# A nanobody at the helical face of Protein C10

Let us begin with an arginine. It sits on a helix of our target, Protein C10 from Lygus hesperus, offering a charged tip and a long, partly greasy stem beside a stretch of hydrophobic surface.

The target sequence: MMSDPSIFTPETARAALNAILEALEQEDNAVKINEAKVGAGNDMLKVMQYVFPLIVQVEMDVIKKFGFTDTREGIIQFTQLIVSLEKEDDIVADLHSQVRGYYLPPVTISNDMGL

The starting nanobody, our binder: QVQLQESGGGLVQPGGSLRLSCAASGDISGALYVGWYRQSPGKQRELVATIILQVETYHVYSVKGRFTISRENAKNAWYLQMNSLKPEDTGVYYCHAYLDDGNQSWGQGTQVTVSS

A model of the two together, with the target as the first chain:
């Protein structure tokens, strides 16, 4: 249901973020993302140039179903709401971290566990 | 058409602080992300910190807790506060913007040297 995004609850945020994660795993998206990641390697400049736009485009396509426009303004508005809600909802924070993990490495887990 | 200019680099002792500033000339409102990269001699340019979609900040692990990126939208500027500096932070720091039309802008770079 395309409804007013100003009524954006933690439950709706969880649904939107899960839908984004599901879309990122669909075969056509996963292939493009993997090819971009392989091409970028460990070069964060290339990751931000080639991987990040693919992730944002999937986000933009999905958030249309939740009442946001598929524009720069829409993804900014969506992201502002997610950042606000993650402060009060640990599940929103975890799901958002998983989406970010497609183009930003986790800052705490790999060093603590790899040493 | 957008030009970026860094300032605030210099020589500092380990444990010291610096504040880098990036001033943009022209319309940066279309930026999908802005940030700071650094380059040491013989190494590739690496990400230090970024602000994504105007709201999400990210700092690479090696600087998290010591560096803070911030943005001042009204001044068309963003900053890197660098605390507890270490010799491995030495390098040329570049501000960077990636726009929604796929174009990028880079500053000229500012040298940061951390030596005892």

Every structure and binding effect here comes from prediction, and none is measured. Numbering is sequential along each chain, with no antibody scheme applied.

That arginine is the target's Arg72, and the binder's CDR1 and CDR3 loops both approach it. CDR2 runs from the target's Phe52 toward Leu104, while framework residues cover the target's Met44 and Leu45. Each trial alters the working design, the best so far. Substitutions are always in the binder.

## Around the target's Phe52 and Arg72

Trial 1 is Ile52→Trp in CDR2, where the isoleucine rests against the target's Phe52 and Leu104. Predicted affinity decreases sharply. The tryptophan adds the target's Met48 and Tyr103, but the binder's Leu32 loses Phe52 and its Leu53 loses Ile76. The large ring probably pushes its neighbours out of place.

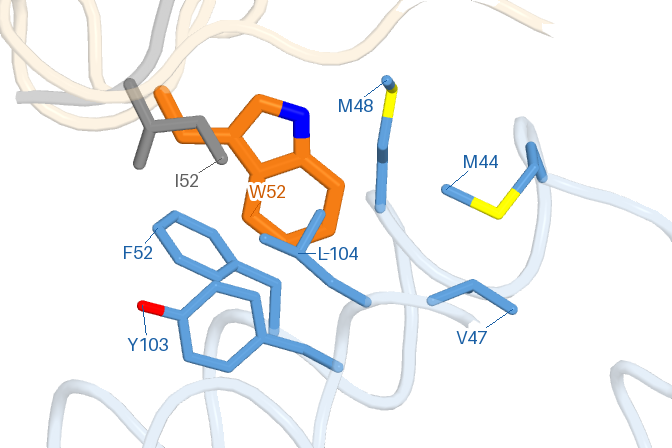
Ile52→Trp near the target's Met48, Phe52, Tyr103 and Leu104, with the old side chain gray, the new one orange and target residues blue. Each close-up shows one of several predicted models, with close polar atoms joined by dashes; a bond that most other predictions lack is treated as absent in the text.

Trial 2 makes Gly30→Leu in CDR1, at a glycine that only grazes the target's Arg72. This is predicted to bind better and becomes the working design. The leucine lies against Arg72 and Glu73, and its backbone takes over a hydrogen bond to Arg72 from the binder's Ser29. The binder's Leu99 gains a backbone bond there too. Leucine plausibly suits the hydrocarbon stems of these charged residues.

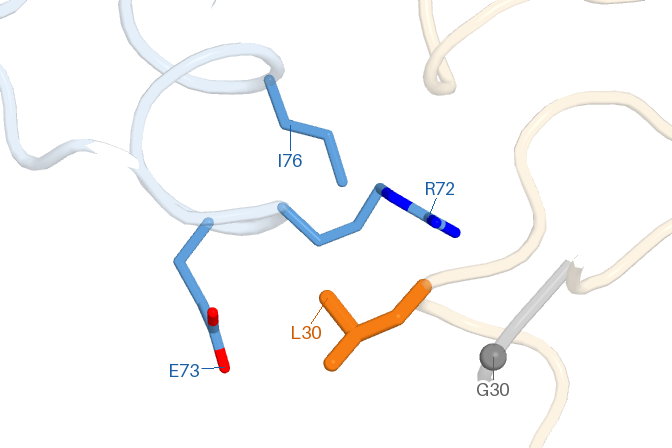
Gly30→Leu beside the target's Arg72, Glu73 and Ile76.

Trial 3 pairs Ile52→Leu with Val55→Ala in CDR2. The isoleucine now touches the target's Met48, Phe52 and Leu104, and the valine meets Thr79 and Gln80. The pair is predicted to stabilize the complex, so we carry both forward. Leu52 contacts the target's Phe52 and Tyr103, Ala55 keeps the valine's partners, and the binder's Glu56 gains a salt bridge to Arg100. The loop may settle more comfortably, though we cannot credit either substitution alone.

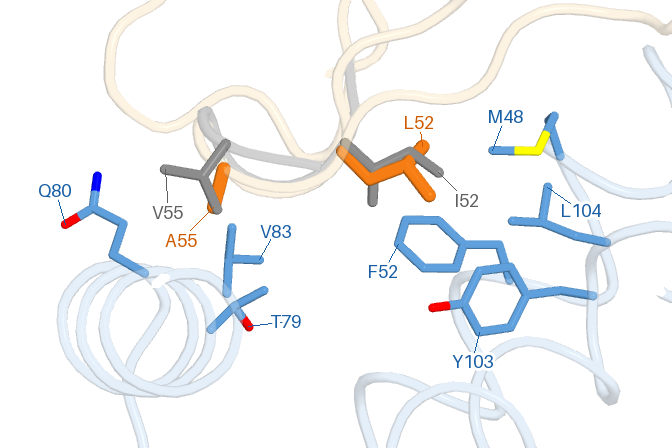
Ile52→Leu and Val55→Ala among the target's Phe52, Thr79, Gln80 and Tyr103.

In trial 4 we have Leu99→Phe in CDR3, where the backbone hydrogen-bonds to the target's Arg72. By the model, this variant is much less likely to bind. The phenylalanine finds no lasting partner, and the binder's Tyr33 loses its hydrogen bond to the backbone of the target's Met48. In these surroundings, the ring may shift the loop.

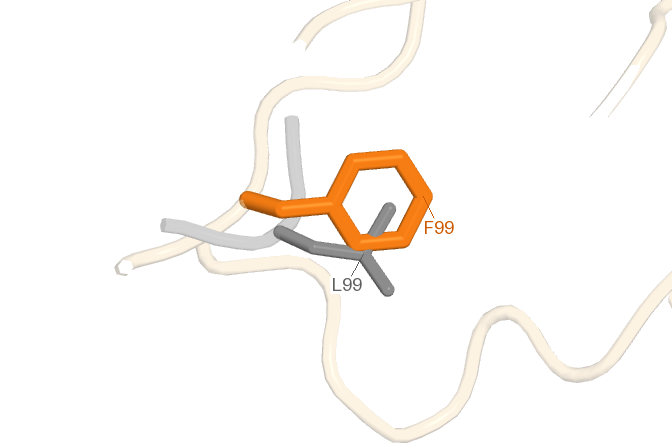
Leu99→Phe, with no target residue near enough to draw.

Trial 5 combines Leu30→Ile and Leu53→Ser. Leu30 sits against the target's Arg72 and Glu73, while Leu53, in CDR2, spans Phe52, Ile75, Ile76 and Thr79. The result is predicted to bind far worse. Ile30 keeps Arg72 but loses Glu73, and Ser53 retains only Thr79. A small polar residue on that hydrophobic patch is the likelier culprit, although the two changes are not separated.

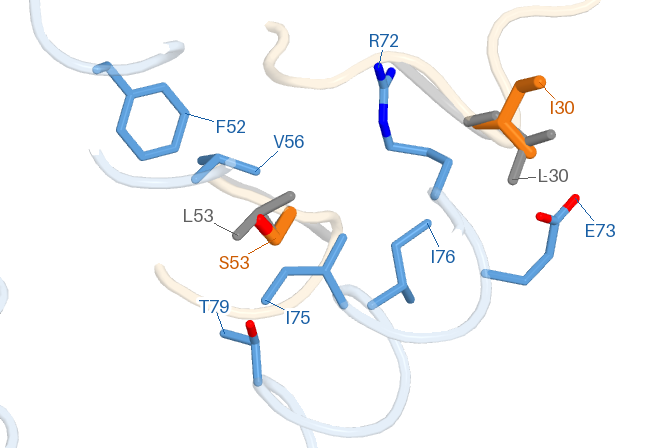
Leu30→Ile and Leu53→Ser near the target's Phe52, Arg72, Glu73, Ile75, Ile76 and Thr79.

## Between the target's Gln49 and Pro105

Trial 6, Tyr98→Phe, removes the hydroxyl from a CDR3 ring that leans on the target's Gln49. Predicted affinity is about the same, and the working design stands. The phenylalanine touches Gln49 and Pro53, so the hydroxyl seems dispensable.

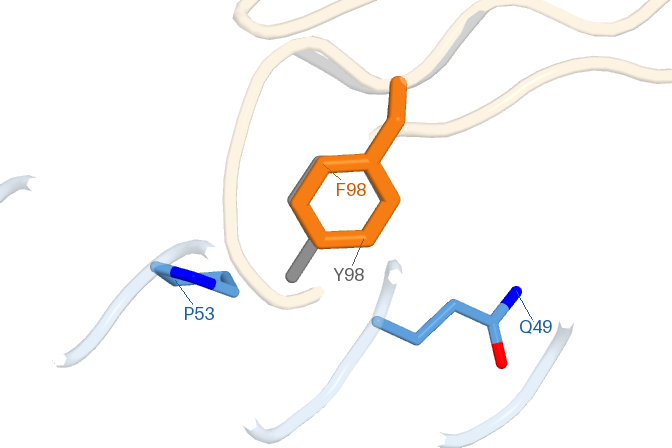
Tyr98→Phe beside the target's Gln49 and Pro53.

Trial 7 is His59→Leu, at a CDR2 position with no persistent contact with the target. Predicted binding hardly moves, and we keep histidine. The leucine makes no lasting contact either, which probably explains the indifference.

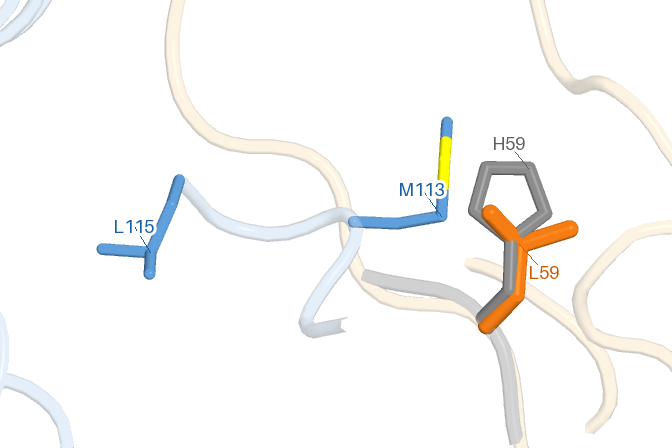
His59→Leu with the target's Met113 and Leu115.

Trial 8 brings Glu56→Tyr and Tyr58→Met in CDR2, with His96→Asn and Tyr98→Glu in CDR3. Glu56 touches the target's His96, forms a salt bridge with Arg100 and hydrogen-bonds to Tyr103. Tyr58 covers the target's Leu104 and Pro105, and the two CDR3 residues meet its Gln49, the histidine only faintly. The set is predicted to bind about equally well and is not kept.

The nanobody shifts on the target. Tyr56 gives up the salt bridge but extends to Thr79 and Val83, Met58 keeps the tyrosine's partners, Asn96 has none, and Glu98 forms a salt bridge with Arg72. Meanwhile, the binder's Leu32 leaves Pro53 and Val56. Gains and losses may simply cancel.

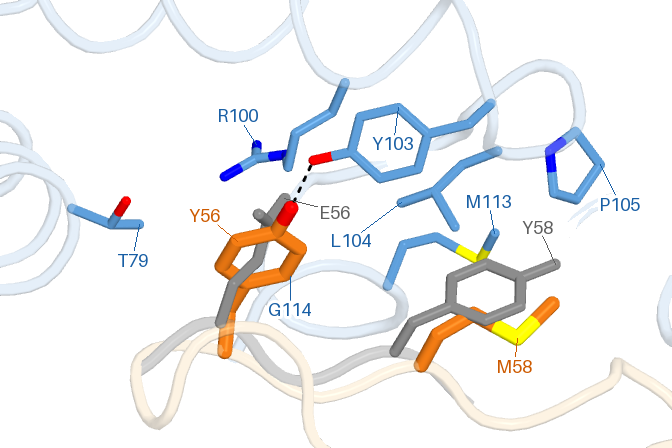
Glu56→Tyr and Tyr58→Met near the target's Thr79, Arg100, Tyr103, Leu104 and Pro105.

## The target's Arg72 and Tyr50

Trial 9 makes the reversal Leu30→Gly, removing the side chain that lies along the target's Arg72 and Glu73. Predicted affinity decreases. Glycine still makes the backbone hydrogen bond to Arg72, which suggests that leucine's advantage lies in side-chain packing, or perhaps in a less flexible loop.

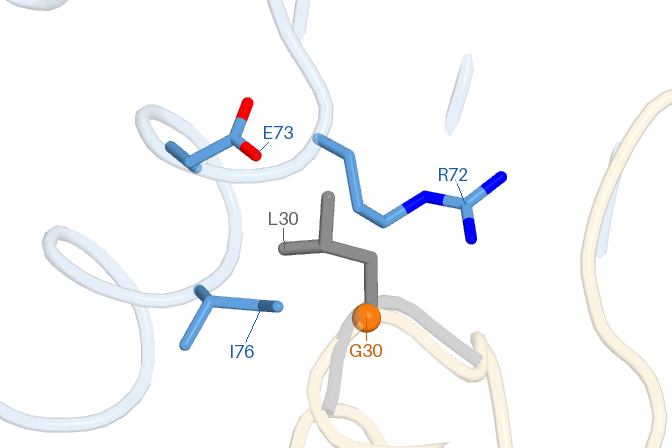
Leu30→Gly beside the target's Arg72, Glu73 and Ile76.

Trial 10 is Asp101→Leu, at a CDR3 aspartate with no regular partner on the target. The complex is predicted to be about as stable as before, so aspartate stays. The leucine does reach the target's Tyr50, but this peripheral contact seems to be worth little by itself.

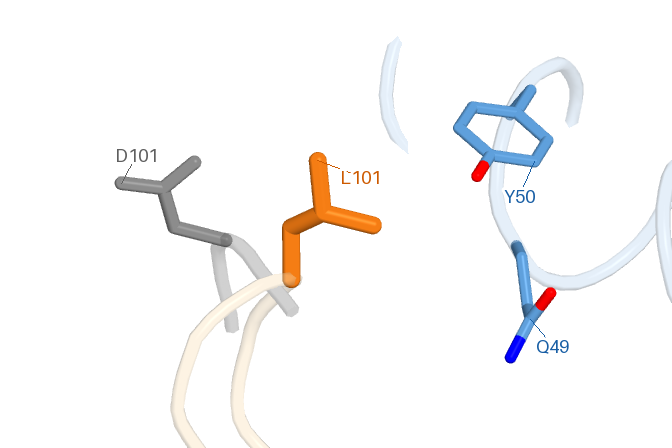
Asp101→Leu next to the target's Gln49 and Tyr50.

## From the target's Ile75 to Arg100, and across to Gln49

Trial 11 joins Ile28→Val in CDR1 to Leu52→Ile, Leu53→Pro and Ala55→Val. Ile28 stays clear of the target. Leu52 meets the target's Phe52 and Tyr103, Leu53 covers Phe52, Ile75, Ile76 and Thr79, and Ala55 touches Thr79 and Gln80. Together, the substitutions are predicted to destabilize the complex severely.

Val28 remains out of contact, Ile52 adds Met48 and Leu104, and Val55 keeps the same partners. Pro53 in the binder loses the target's Phe52 and Ile75, and the binder's Glu56 comes close to the like-charged Glu86 of the target. Proline may both uncover the patch and distort the loop, but the trial also undoes the favorable pair at 52 and 55, so blame is uncertain.

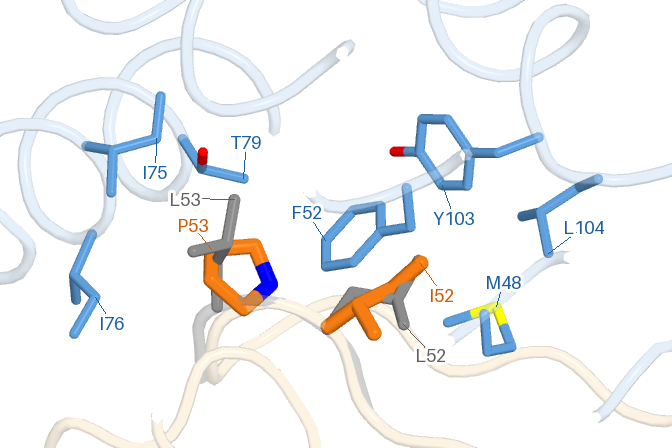
Leu53→Pro and Leu52→Ile among the target's Phe52, Ile75, Ile76, Thr79 and Tyr103.

Trial 12 combines Glu56→Ile, Tyr98→Phe, Leu99→Phe and Asp101→Leu. Glu56 engages the target's His96, Arg100 and Tyr103. Tyr98 leans on Gln49, the backbone of Leu99 bonds to Arg72, and Asp101 is unpartnered. By the model, this combination is more likely to bind, and all four substitutions enter the working design.

Ile56 trades the glutamate's polar bonds for packing against the target's Thr79, His96 and Arg100. Phe98 touches Gln49 and Pro53, Leu101 touches Gln49 and Tyr50, and Phe99 now keeps the backbone bond to Arg72. Notice that, singly, two of these CDR3 changes are neutral in the predictions and Leu99→Phe is very costly. Context seems to matter, and since Ile56 is never tried alone, the credit belongs to the group.

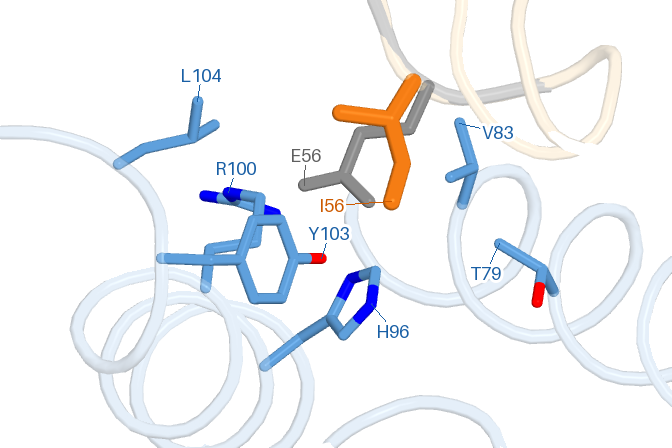
Glu56→Ile near the target's Thr79, Val83, His96, Arg100 and Tyr103.

Trial 13, Leu101→Tyr, replaces the leucine lying against the target's Gln49 and Tyr50. Predicted affinity is essentially unchanged, and leucine remains. The tyrosine contacts only Tyr50. This edge of the interface appears tolerant.

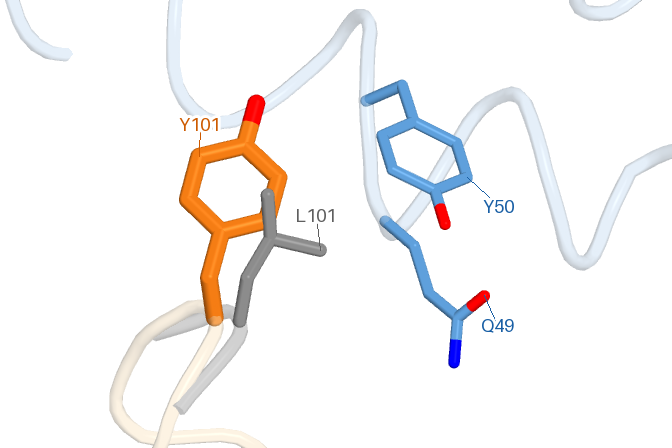
Leu101→Tyr beside the target's Gln49 and Tyr50.

Trial 14 couples Ala31→Val in CDR1 with Ile56→Thr. The alanine just brushes the target's Arg72, and the isoleucine touches Thr79, His96 and Arg100. This variant is predicted to bind worse. Thr56 hydrogen-bonds to Arg100 but loses the other partners, while Val31 only skims Ile76. The binder's Leu30 also loses its bond to Arg72, and its Leu32 leaves the target's Phe52 and Pro53. Reduced packing at 56, a displaced CDR1, or both could be responsible.

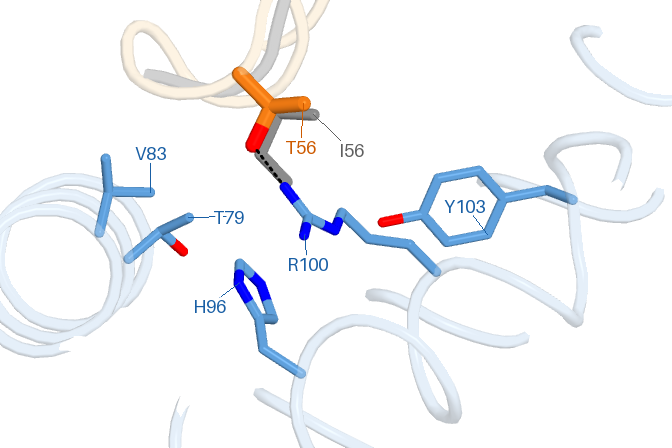
Ile56→Thr near the target's Thr79, His96 and Arg100.

## Beside the target's Met48

Trial 15 makes Ile28→Thr and Tyr33→Ser in CDR1. The isoleucine is away from the target, whereas the tyrosine rests on the target's Met48 and Phe52. Predicted binding stays about level, and neither change is adopted. Neither new residue holds a contact, and the contacts do not explain why losing the ring costs so little.

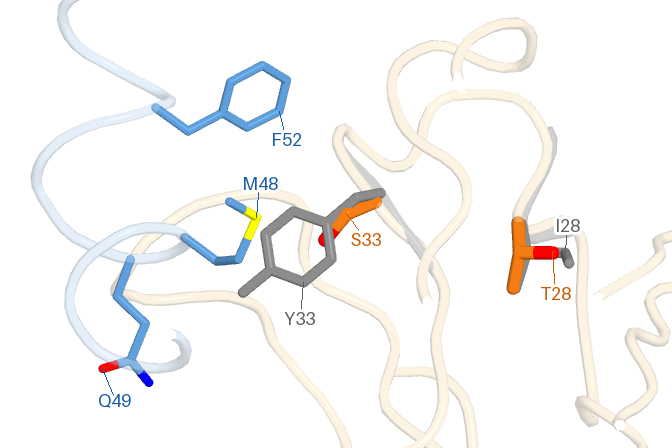
Tyr33→Ser and Ile28→Thr, with the target's Met48, Gln49 and Phe52.

Trial 16 is Tyr33→Phe, at the same ring against the target's Met48 and Phe52. The variant is predicted to bind about as well, so tyrosine stays. Phenylalanine preserves both contacts. The hydroxyl's bond to the Met48 backbone is already absent from the working design, so there is probably little to lose.

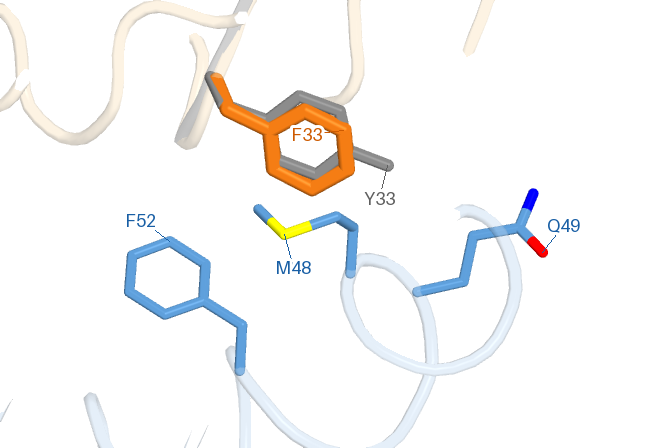
Tyr33→Phe beside the target's Met48, Gln49 and Phe52.

## The whole interface

The best design overall comes from trial 12. It carries Gly30→Leu, Ile52→Leu, Val55→Ala, Glu56→Ile, Tyr98→Phe, Leu99→Phe and Asp101→Leu. It is predicted to bind far better than the starting nanobody, with a confidently modelled interface.

Its sequence: QVQLQESGGGLVQPGGSLRLSCAASGDISLALYVGWYRQSPGKQRELVATILLQAITYHVYSVKGRFTISRENAKNAWYLQMNSLKPEDTGVYYCHAFFDLGNQSWGQGTQVTVSS

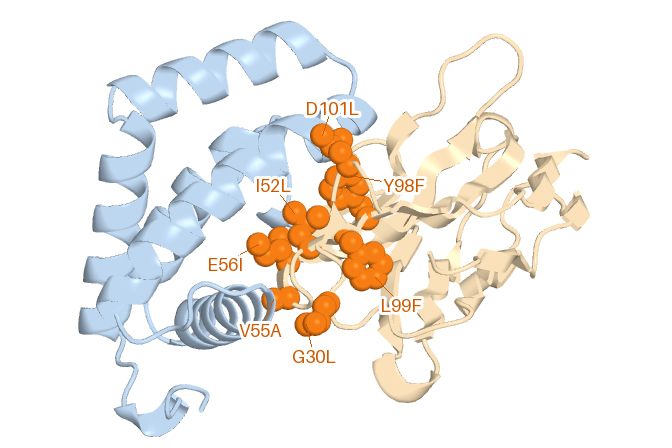
The final complex, with the target pale blue, the binder pale orange and side chains that differ from the start as orange spheres.

So what does this target want? The predictions favor a largely hydrophobic binder face. At the target's Arg72, they favor leucine at binder position 30, the clearest single gain, in a design with backbone hydrogen bonds from positions 30 and 99. Over the target's Phe52 and the Ile75–Ile76 patch, they favor medium aliphatic side chains, with leucines at 32, 52 and 53, although 32 is never varied. Alanine at 55 and isoleucine at 56 are favored as parts of combinations, and a salt bridge to the target's Arg100 appears optional.

The binder's Tyr58 covers the target's Leu104 and Pro105. Framework residues Tyr37, Leu47 and Trp106 cover the target's Met44 and Leu45, but go untested. Binder positions 33, 59 and 101 look tolerant, and 98 accepts either tyrosine or phenylalanine.

The predictions argue against glycine at 30 and tryptophan at 52, and, less directly, against serine or proline at 53 and valine at 31 paired with threonine at 56. Phenylalanine at 99 is favored only together with the accompanying changes at 56, 98 and 101, and is best avoided on its own.